The starting design was a helical minibinder that laid its first and third helices against an acyl carrier protein from an unclassified Crossiella. All structures and binding outcomes described here were computed, not measured.

Target sequence: MSTVDTLDSYRQELLDTVAEILGDKVQPDDHFLDVRGDSLTAAIINDRLIATRGCGVELSLFFESETLGELADHWASLVTEAKAAESEAVNHG

Starting design: MKKKSKKSKKEERRERIKEILKEWEEAEEIAKEILEEYPDESDEERIYLAAERSAEEYGDSHPKLAVYLLRAYLRRLR

The two are predicted to dock like this:
Amino acid sequence: MSTVDTLDSYRQELLDTVAEILGDKVQPDDHFLDVRGDSLTAAIINDRLIATRGCGVELSLFFESETLGELADHWASLVTEAKAAESEAVNHG
Amino acid sequence: MKKKSKKSKKEERRERIKEILKEWEEAEEIAKEILEEYPDESDEERIYLAAERSAEEYGDSHPKLAVYLLRAYLRRLR
Repeated sequence: MSTVDTLDSYRQELLDTVAEILGDKVQPDDHFLDVRGDSLTAAIINDRLIATRGCGVELSLFFESETLGELADHWASLVTEAKAAESEAVNHG
Repeated sequence: MKKKSKKSKKEERRERIKEILKEWEEAEEIAKEILEEYPDESDEERIYLAAERSAEEYGDSHPKLAVYLLRAYLRRLR
């Protein structure tokens, strides 16, 4: 499985989590506020992301990102960076 | 007809975001204050205190966020 496929998996995982908590389908081009997101649901979603992958995002990014796709990209990058740091330590160890 | 002085949808969203971030900051402060002020109270009592303080200071919708944040802090302290 390539790195691109892994990033797409994390992006989709965030989008799926948002849809689950909000109770409706969402699209990458949606803004969180436009799909009835609020402070409480952002916190719940972020807690779910932390529980699943060990990291979340700055909660302000749910609202400051222009789209859910941008939010998903950011989170996917954080997860990938954490995994890369683990791999780097092993390779040089 | 509402008088609109050229505010865009993006500008209105930015103002809404500022309100949301302020609510967040206030709720987080309340949760932290309760933890500091009532270290010996049960988790359940501290949750009620956070909801009560939030409602008194900021209104009805704010207490749900303060309670959620306090519960999250309590989970992470364990």

On the binder's first helix, R13 formed a salt bridge with the target's D34, while I17, I20, L21 and W24 covered a patch that included the target's L33, S39, L59, S60 and F63. On the third helix, K64, L65 and Y68 lay along the target helix running through S39, L40, A43 and I44, and both Y68 and R75 made polar contacts with its D47. Each mutant was compared with its parent, the best design up to that point.

The first mutant, A to L at position 72, left predicted binding about the same. This third-helix alanine had no steady contact with the target. The mutant could not be placed with confidence, so the leucine's role was unclear, and the parent was kept.

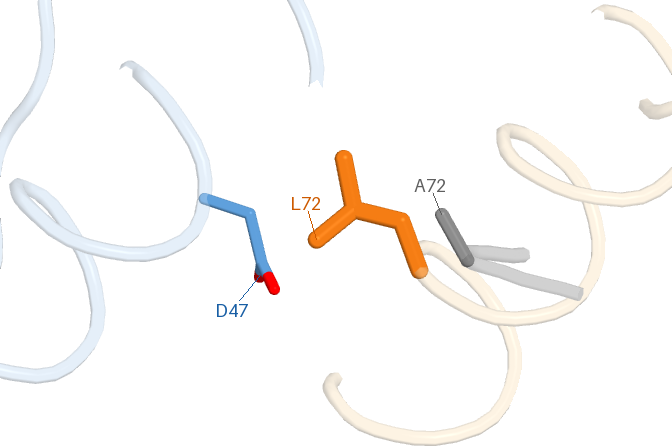
A to L at position 72 near the target's D47, with the old side chain gray, the new one orange and target residues blue. Here and below, any dashes link polar atoms that lie close in one sampled model; a bond that most other predictions lack is treated as absent in the text.

W to L at position 24, together with R to L at position 76, was predicted to improve binding greatly. The tryptophan had touched the target's S39, A43 and L59; the leucine gave up A43 and reached F63. Near the end of the third helix, L76 met the target's I50, where arginine had made no lasting contact. Better matching of nonpolar surfaces may explain the gain, though neither edit was tested alone. This mutant became the parent.

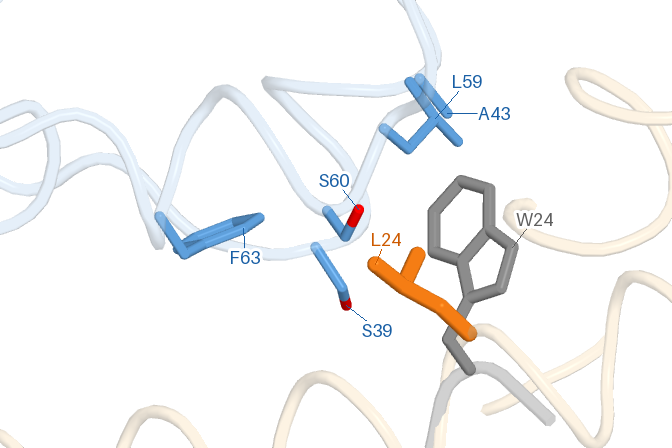
W to L at position 24, with the target's S39, A43, L59, S60 and F63.

Combining L to F at position 24 with L to E at position 65 put the next mutant behind in the prediction. F24 kept the leucine's partners and added the target's S60, but E65 let go of S39, and the binder's K64 lost the target's L40. A charged side chain may have suited that partly nonpolar stretch poorly, although the larger ring could also have been responsible.

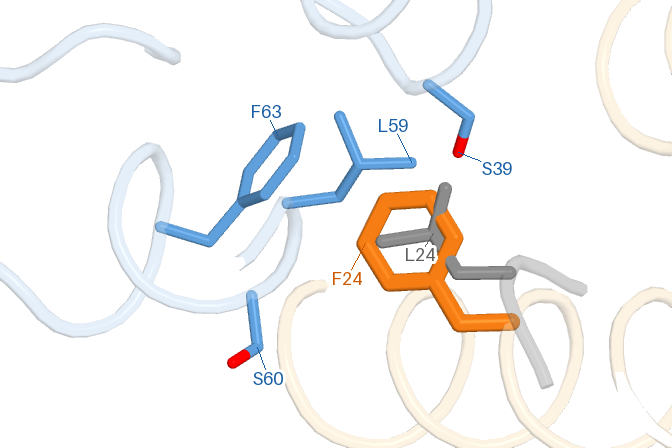
L to F at position 24, with the target's S39, L59, S60 and F63.

L to I at position 65 made no appreciable difference to predicted binding. Isoleucine kept the contact with the target's S39 and added L40. Either aliphatic shape apparently served, and leucine stayed.

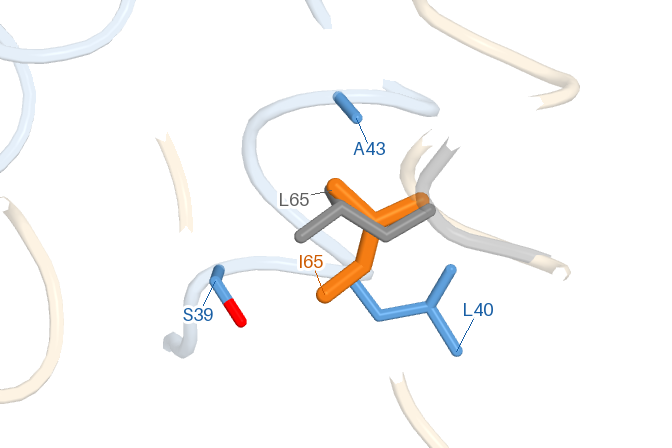
L to I at position 65, with the target's S39, L40 and A43.

Three edits, I to V at position 17, L to M at position 65 and L to V at position 69, were together predicted to impair binding severely. In the parent, I17 touched the target's L33 and F63, L65 its S39, and L69 its L59. The mutant had no reliable placement. Shortening side chains on both helices may have undermined the fit, but there were no dependable contacts to confirm this.

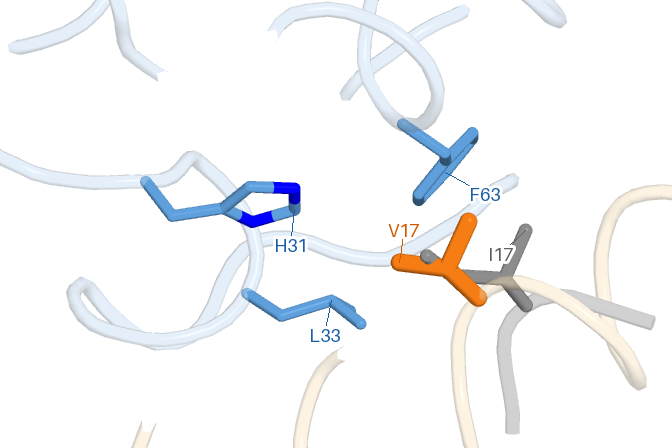
I to V at position 17, with the target's H31, L33 and F63.

With R to Y at position 13, the prediction was essentially unchanged. Tyrosine still lay against the target's H31 and L33 and replaced the salt bridge to D34 with a hydrogen bond. The binder's K9 formed its own bridge to D34, perhaps compensating. The parent kept arginine.

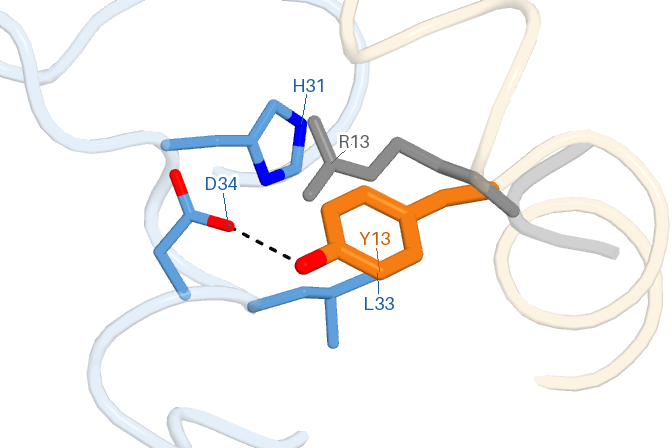
R to Y at position 13, with the target's H31, L33 and D34.

Y to E at position 68, paired with R to V at position 71, also came out level in the prediction. The tyrosine had spanned the target's L40, A43, I44 and D47, whereas glutamate touched only I44 and brought a like charge near D47. Position 71 merely grazed D47 before and after. Neither edit was kept, but the result suggested that the broad aromatic contact was dispensable.

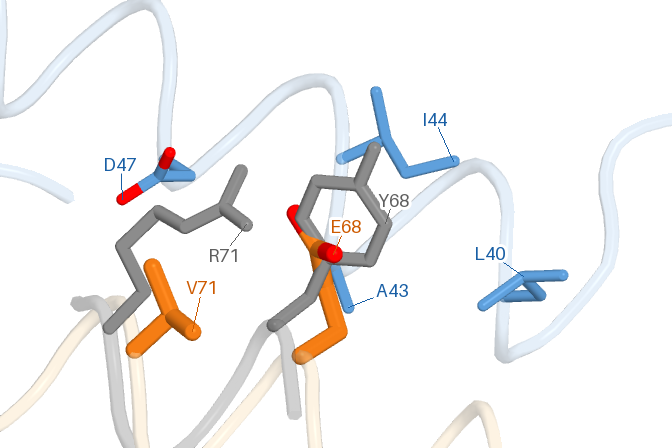
Y to E at position 68 and R to V at position 71, with the target's L40, A43, I44 and D47.

Predicted binding held steady after L to M at position 21. Both side chains rested against the target's S60, so the more flexible methionine offered no evident advantage and was not adopted.

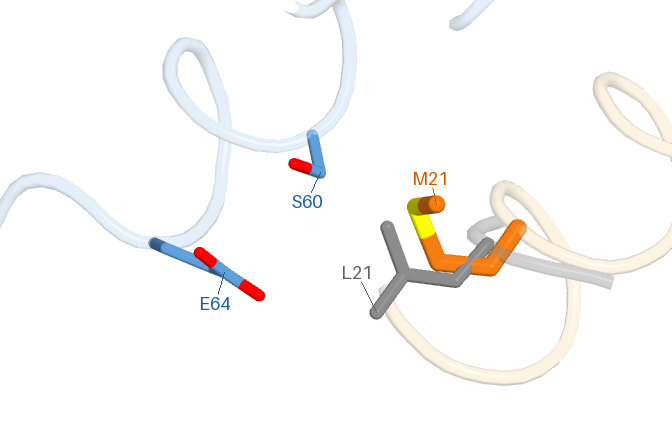
L to M at position 21, with the target's S60 and E64.

A mutant with I to M at position 17 and R to H at position 75 came out behind in the prediction. M17 kept the target's F63 but exchanged L33 for E64. R75 had lain along the target's D47, I50 and A51, forming a salt bridge with D47; histidine retained only I50. Either loss could have mattered.

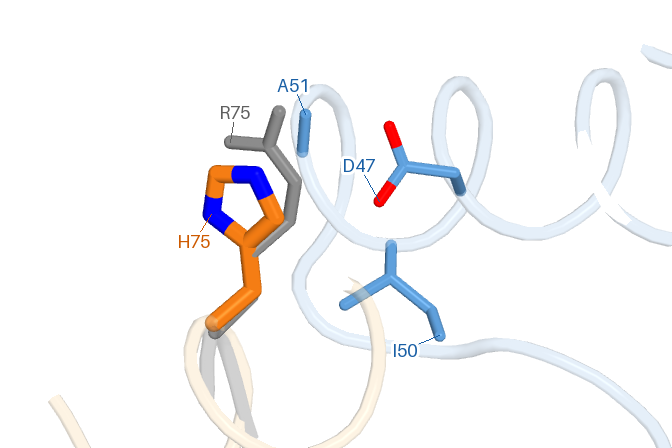
R to H at position 75, with the target's D47, I50 and A51.

I to N at position 20, E to K at position 23 and K to P at position 64 were jointly predicted to improve binding. Isoleucine had simply rested against the target's S39 and F63. N20 kept F63, reached D38 and hydrogen-bonded to both the side chain and backbone of S39. K23 lost the glutamate's hydrogen bond to S39, P64 kept the contact with L40, and the binder's R16 gained a hydrogen bond to the backbone of the target's L33. An amide suits such polar groups, making N20 a plausible but unproven source of the gain. All three edits were carried forward.

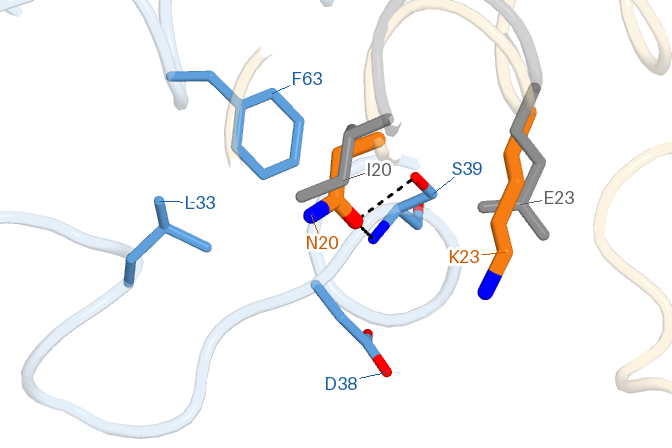
I to N at position 20 and E to K at position 23, with the target's L33, D38, S39 and F63.

On its own, R to H at position 75 was predicted to impair binding. Histidine again held the target's I50 while losing D47 and A51. Being shorter and mostly uncharged, it probably could not replace arginine's combination of reach and positive charge.

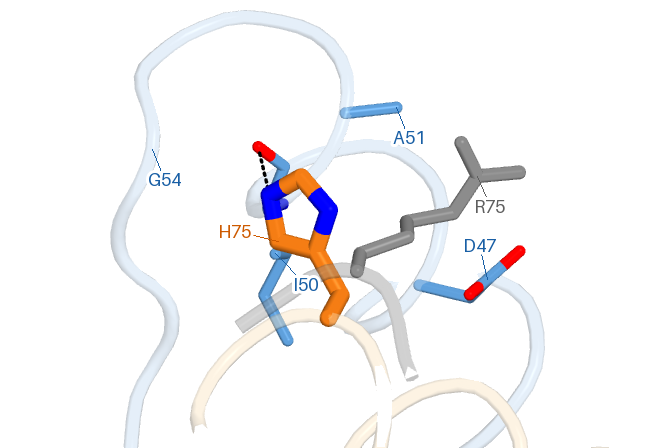
R to H at position 75, with the target's D47, I50, A51 and G54.

A to S at position 72 came out ahead in the prediction. In this parent, A72 already made a backbone hydrogen bond with the target's D47. Serine preserved it and added another through its hydroxyl, which likely helped by giving the carboxylate a partner with little extra bulk. S72 entered the parent.

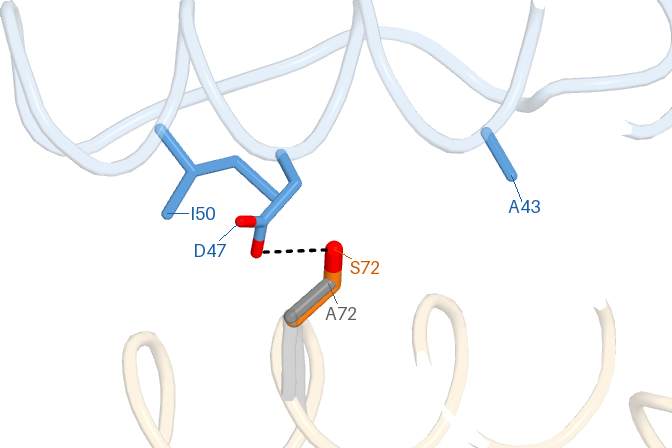
A to S at position 72, with the target's A43, D47 and I50.

The mutant carrying R to K at position 13 fell behind in the prediction. Lysine kept both the contact with the target's H31 and the salt bridge with D34, so its own contacts did not explain the decline. The binder's R16 did lose its hydrogen bond to the target's L33 backbone, a possible indirect cause.

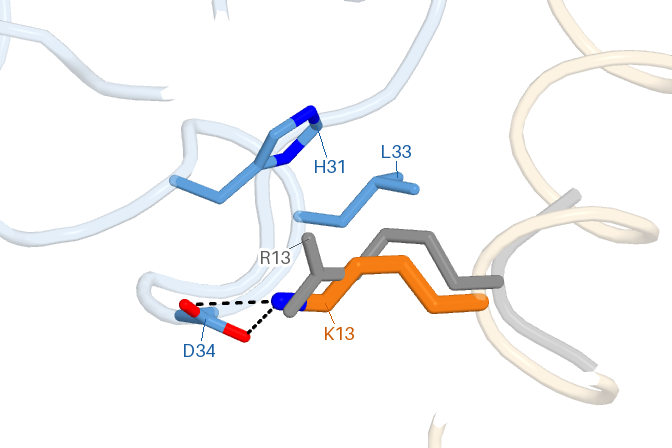
R to K at position 13, with the target's H31, L33 and D34.

L to T at position 21 was predicted to impair binding. Threonine lost the target's S60 and only brushed F63. Since methionine had been tolerated here, the position seemed to need a longer nonpolar side chain.

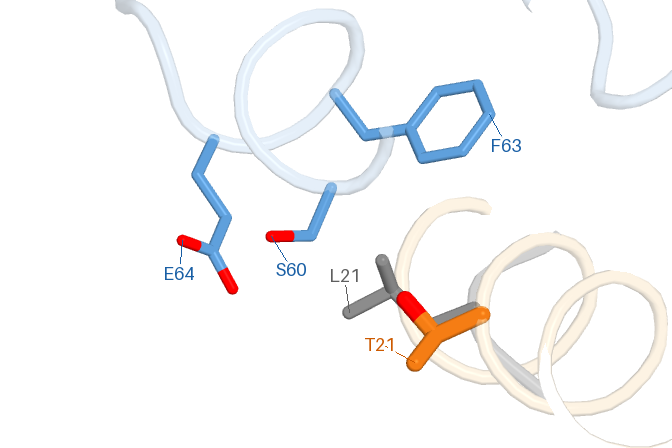
L to T at position 21, with the target's S60, F63 and E64.

After S to D at position 72, the design came out behind in the prediction. Aspartate touched the target's D47 and I50, but the serine's hydrogen bonds gave way to two negative charges close together, and the binder's R75 lost some contact with D47. Repulsion and the missing donor were the likely costs.

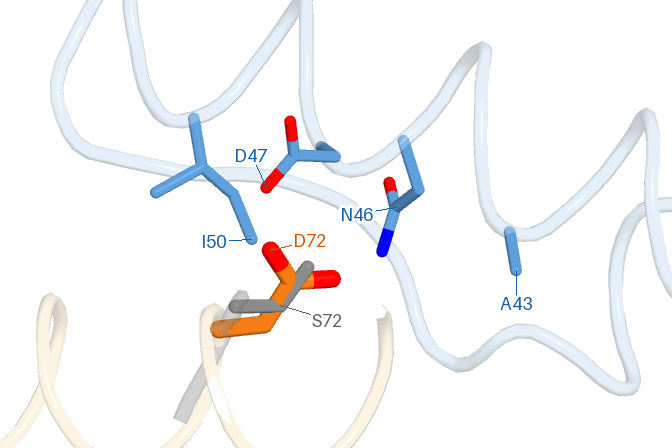
S to D at position 72, with the target's A43, N46, D47 and I50.

R to L at position 13, L to Y at position 65 and Y to L at position 68 together put the design far behind in the prediction. L13 touched the target's H31 and L33 but had no bond to D34. Y65 still met the target's S39 and L40, while L68 kept A43 and I44 and left D47. The binder also lost P64's contact with L40 and S72's backbone hydrogen bond to D47. These scattered losses could not be assigned to one edit.

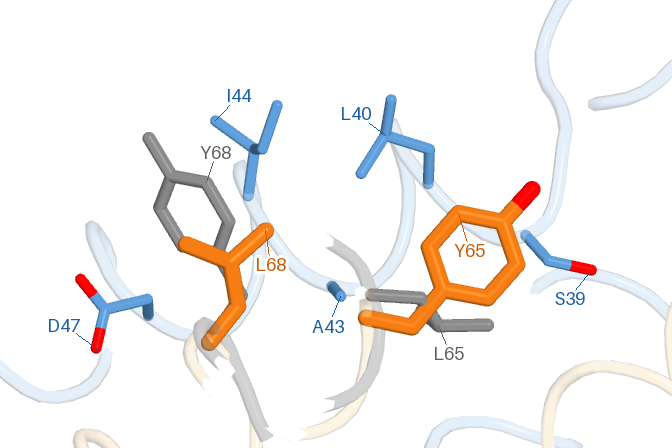
Y to L at position 68 and L to Y at position 65, with the target's S39, L40, A43, I44 and D47.

N to I at position 20, with L to T at position 24, was predicted to impair binding. I20 touched the target's L33, S39 and F63 without the asparagine's hydrogen bonds, and T24 kept L59 but lost S39 and F63. The binder's R16 also released the target's L33 backbone. Both polar pairing and nonpolar coverage diminished, and either may have been responsible.

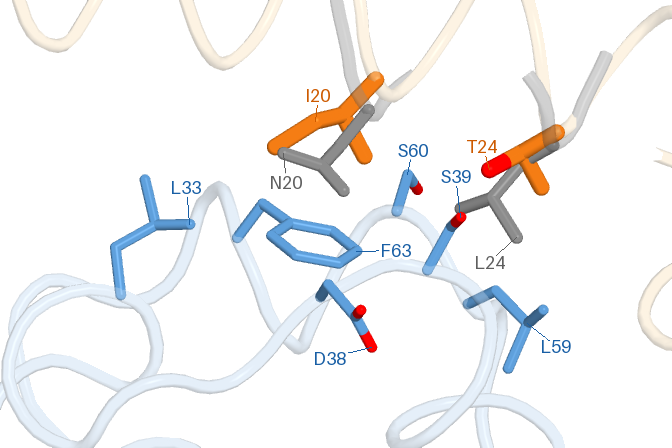
N to I at position 20 and L to T at position 24, with the target's L33, D38, S39, L59, S60 and F63.

Y to V at position 68 was predicted to improve binding. Valine kept the tyrosine's contacts with the target's A43 and I44 and withdrew from D47. A compact side chain may have fitted this nonpolar spot more comfortably, though the contacts alone did not explain the gain. The edit was kept.

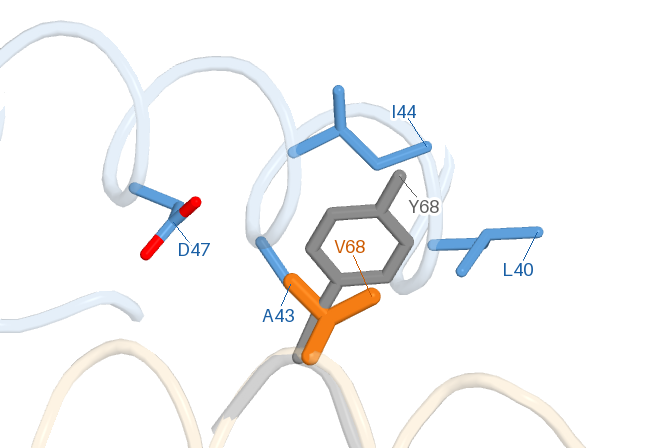
Y to V at position 68, with the target's L40, A43, I44 and D47.

That mutant was the best overall, far ahead of the starting design in the prediction and with a confidently modelled interface. It differed from the start by N20, K23, L24, P64, V68, S72 and L76.

Final design: MKKKSKKSKKEERRERIKENLKKLEEAEEIAKEILEEYPDESDEERIYLAAERSAEEYGDSHPPLAVVLLRSYLRLLR

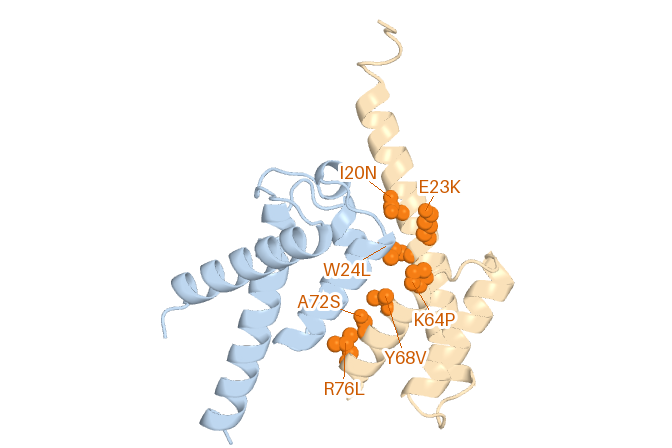
The final complex, with the target pale blue, the binder pale orange and side chains that differ from the start as orange spheres.

For this target, the predictions favored moderately sized nonpolar side chains flanked by well-placed polar ones. The binder's I17 and L24 covered the target's F63, with L24 also reaching L59, and leucine or methionine at position 21 reached S60. On the third helix, P64 and leucine or isoleucine at position 65 met the target's L40, V68 met A43 and I44, and L76 met I50. The favored polar partners were arginine or tyrosine at position 13 for the target's D34, N20 for its S39, and a small hydroxyl at position 72 with a long positive side chain at position 75 for its D47. The support for N20, L24, P64 and L76 came only from combined edits. The predictions argued against lysine at position 13, a short polar side chain at position 21, aspartate at position 72 and histidine at position 75, and they did not reward bulk or extra contacts for their own sake.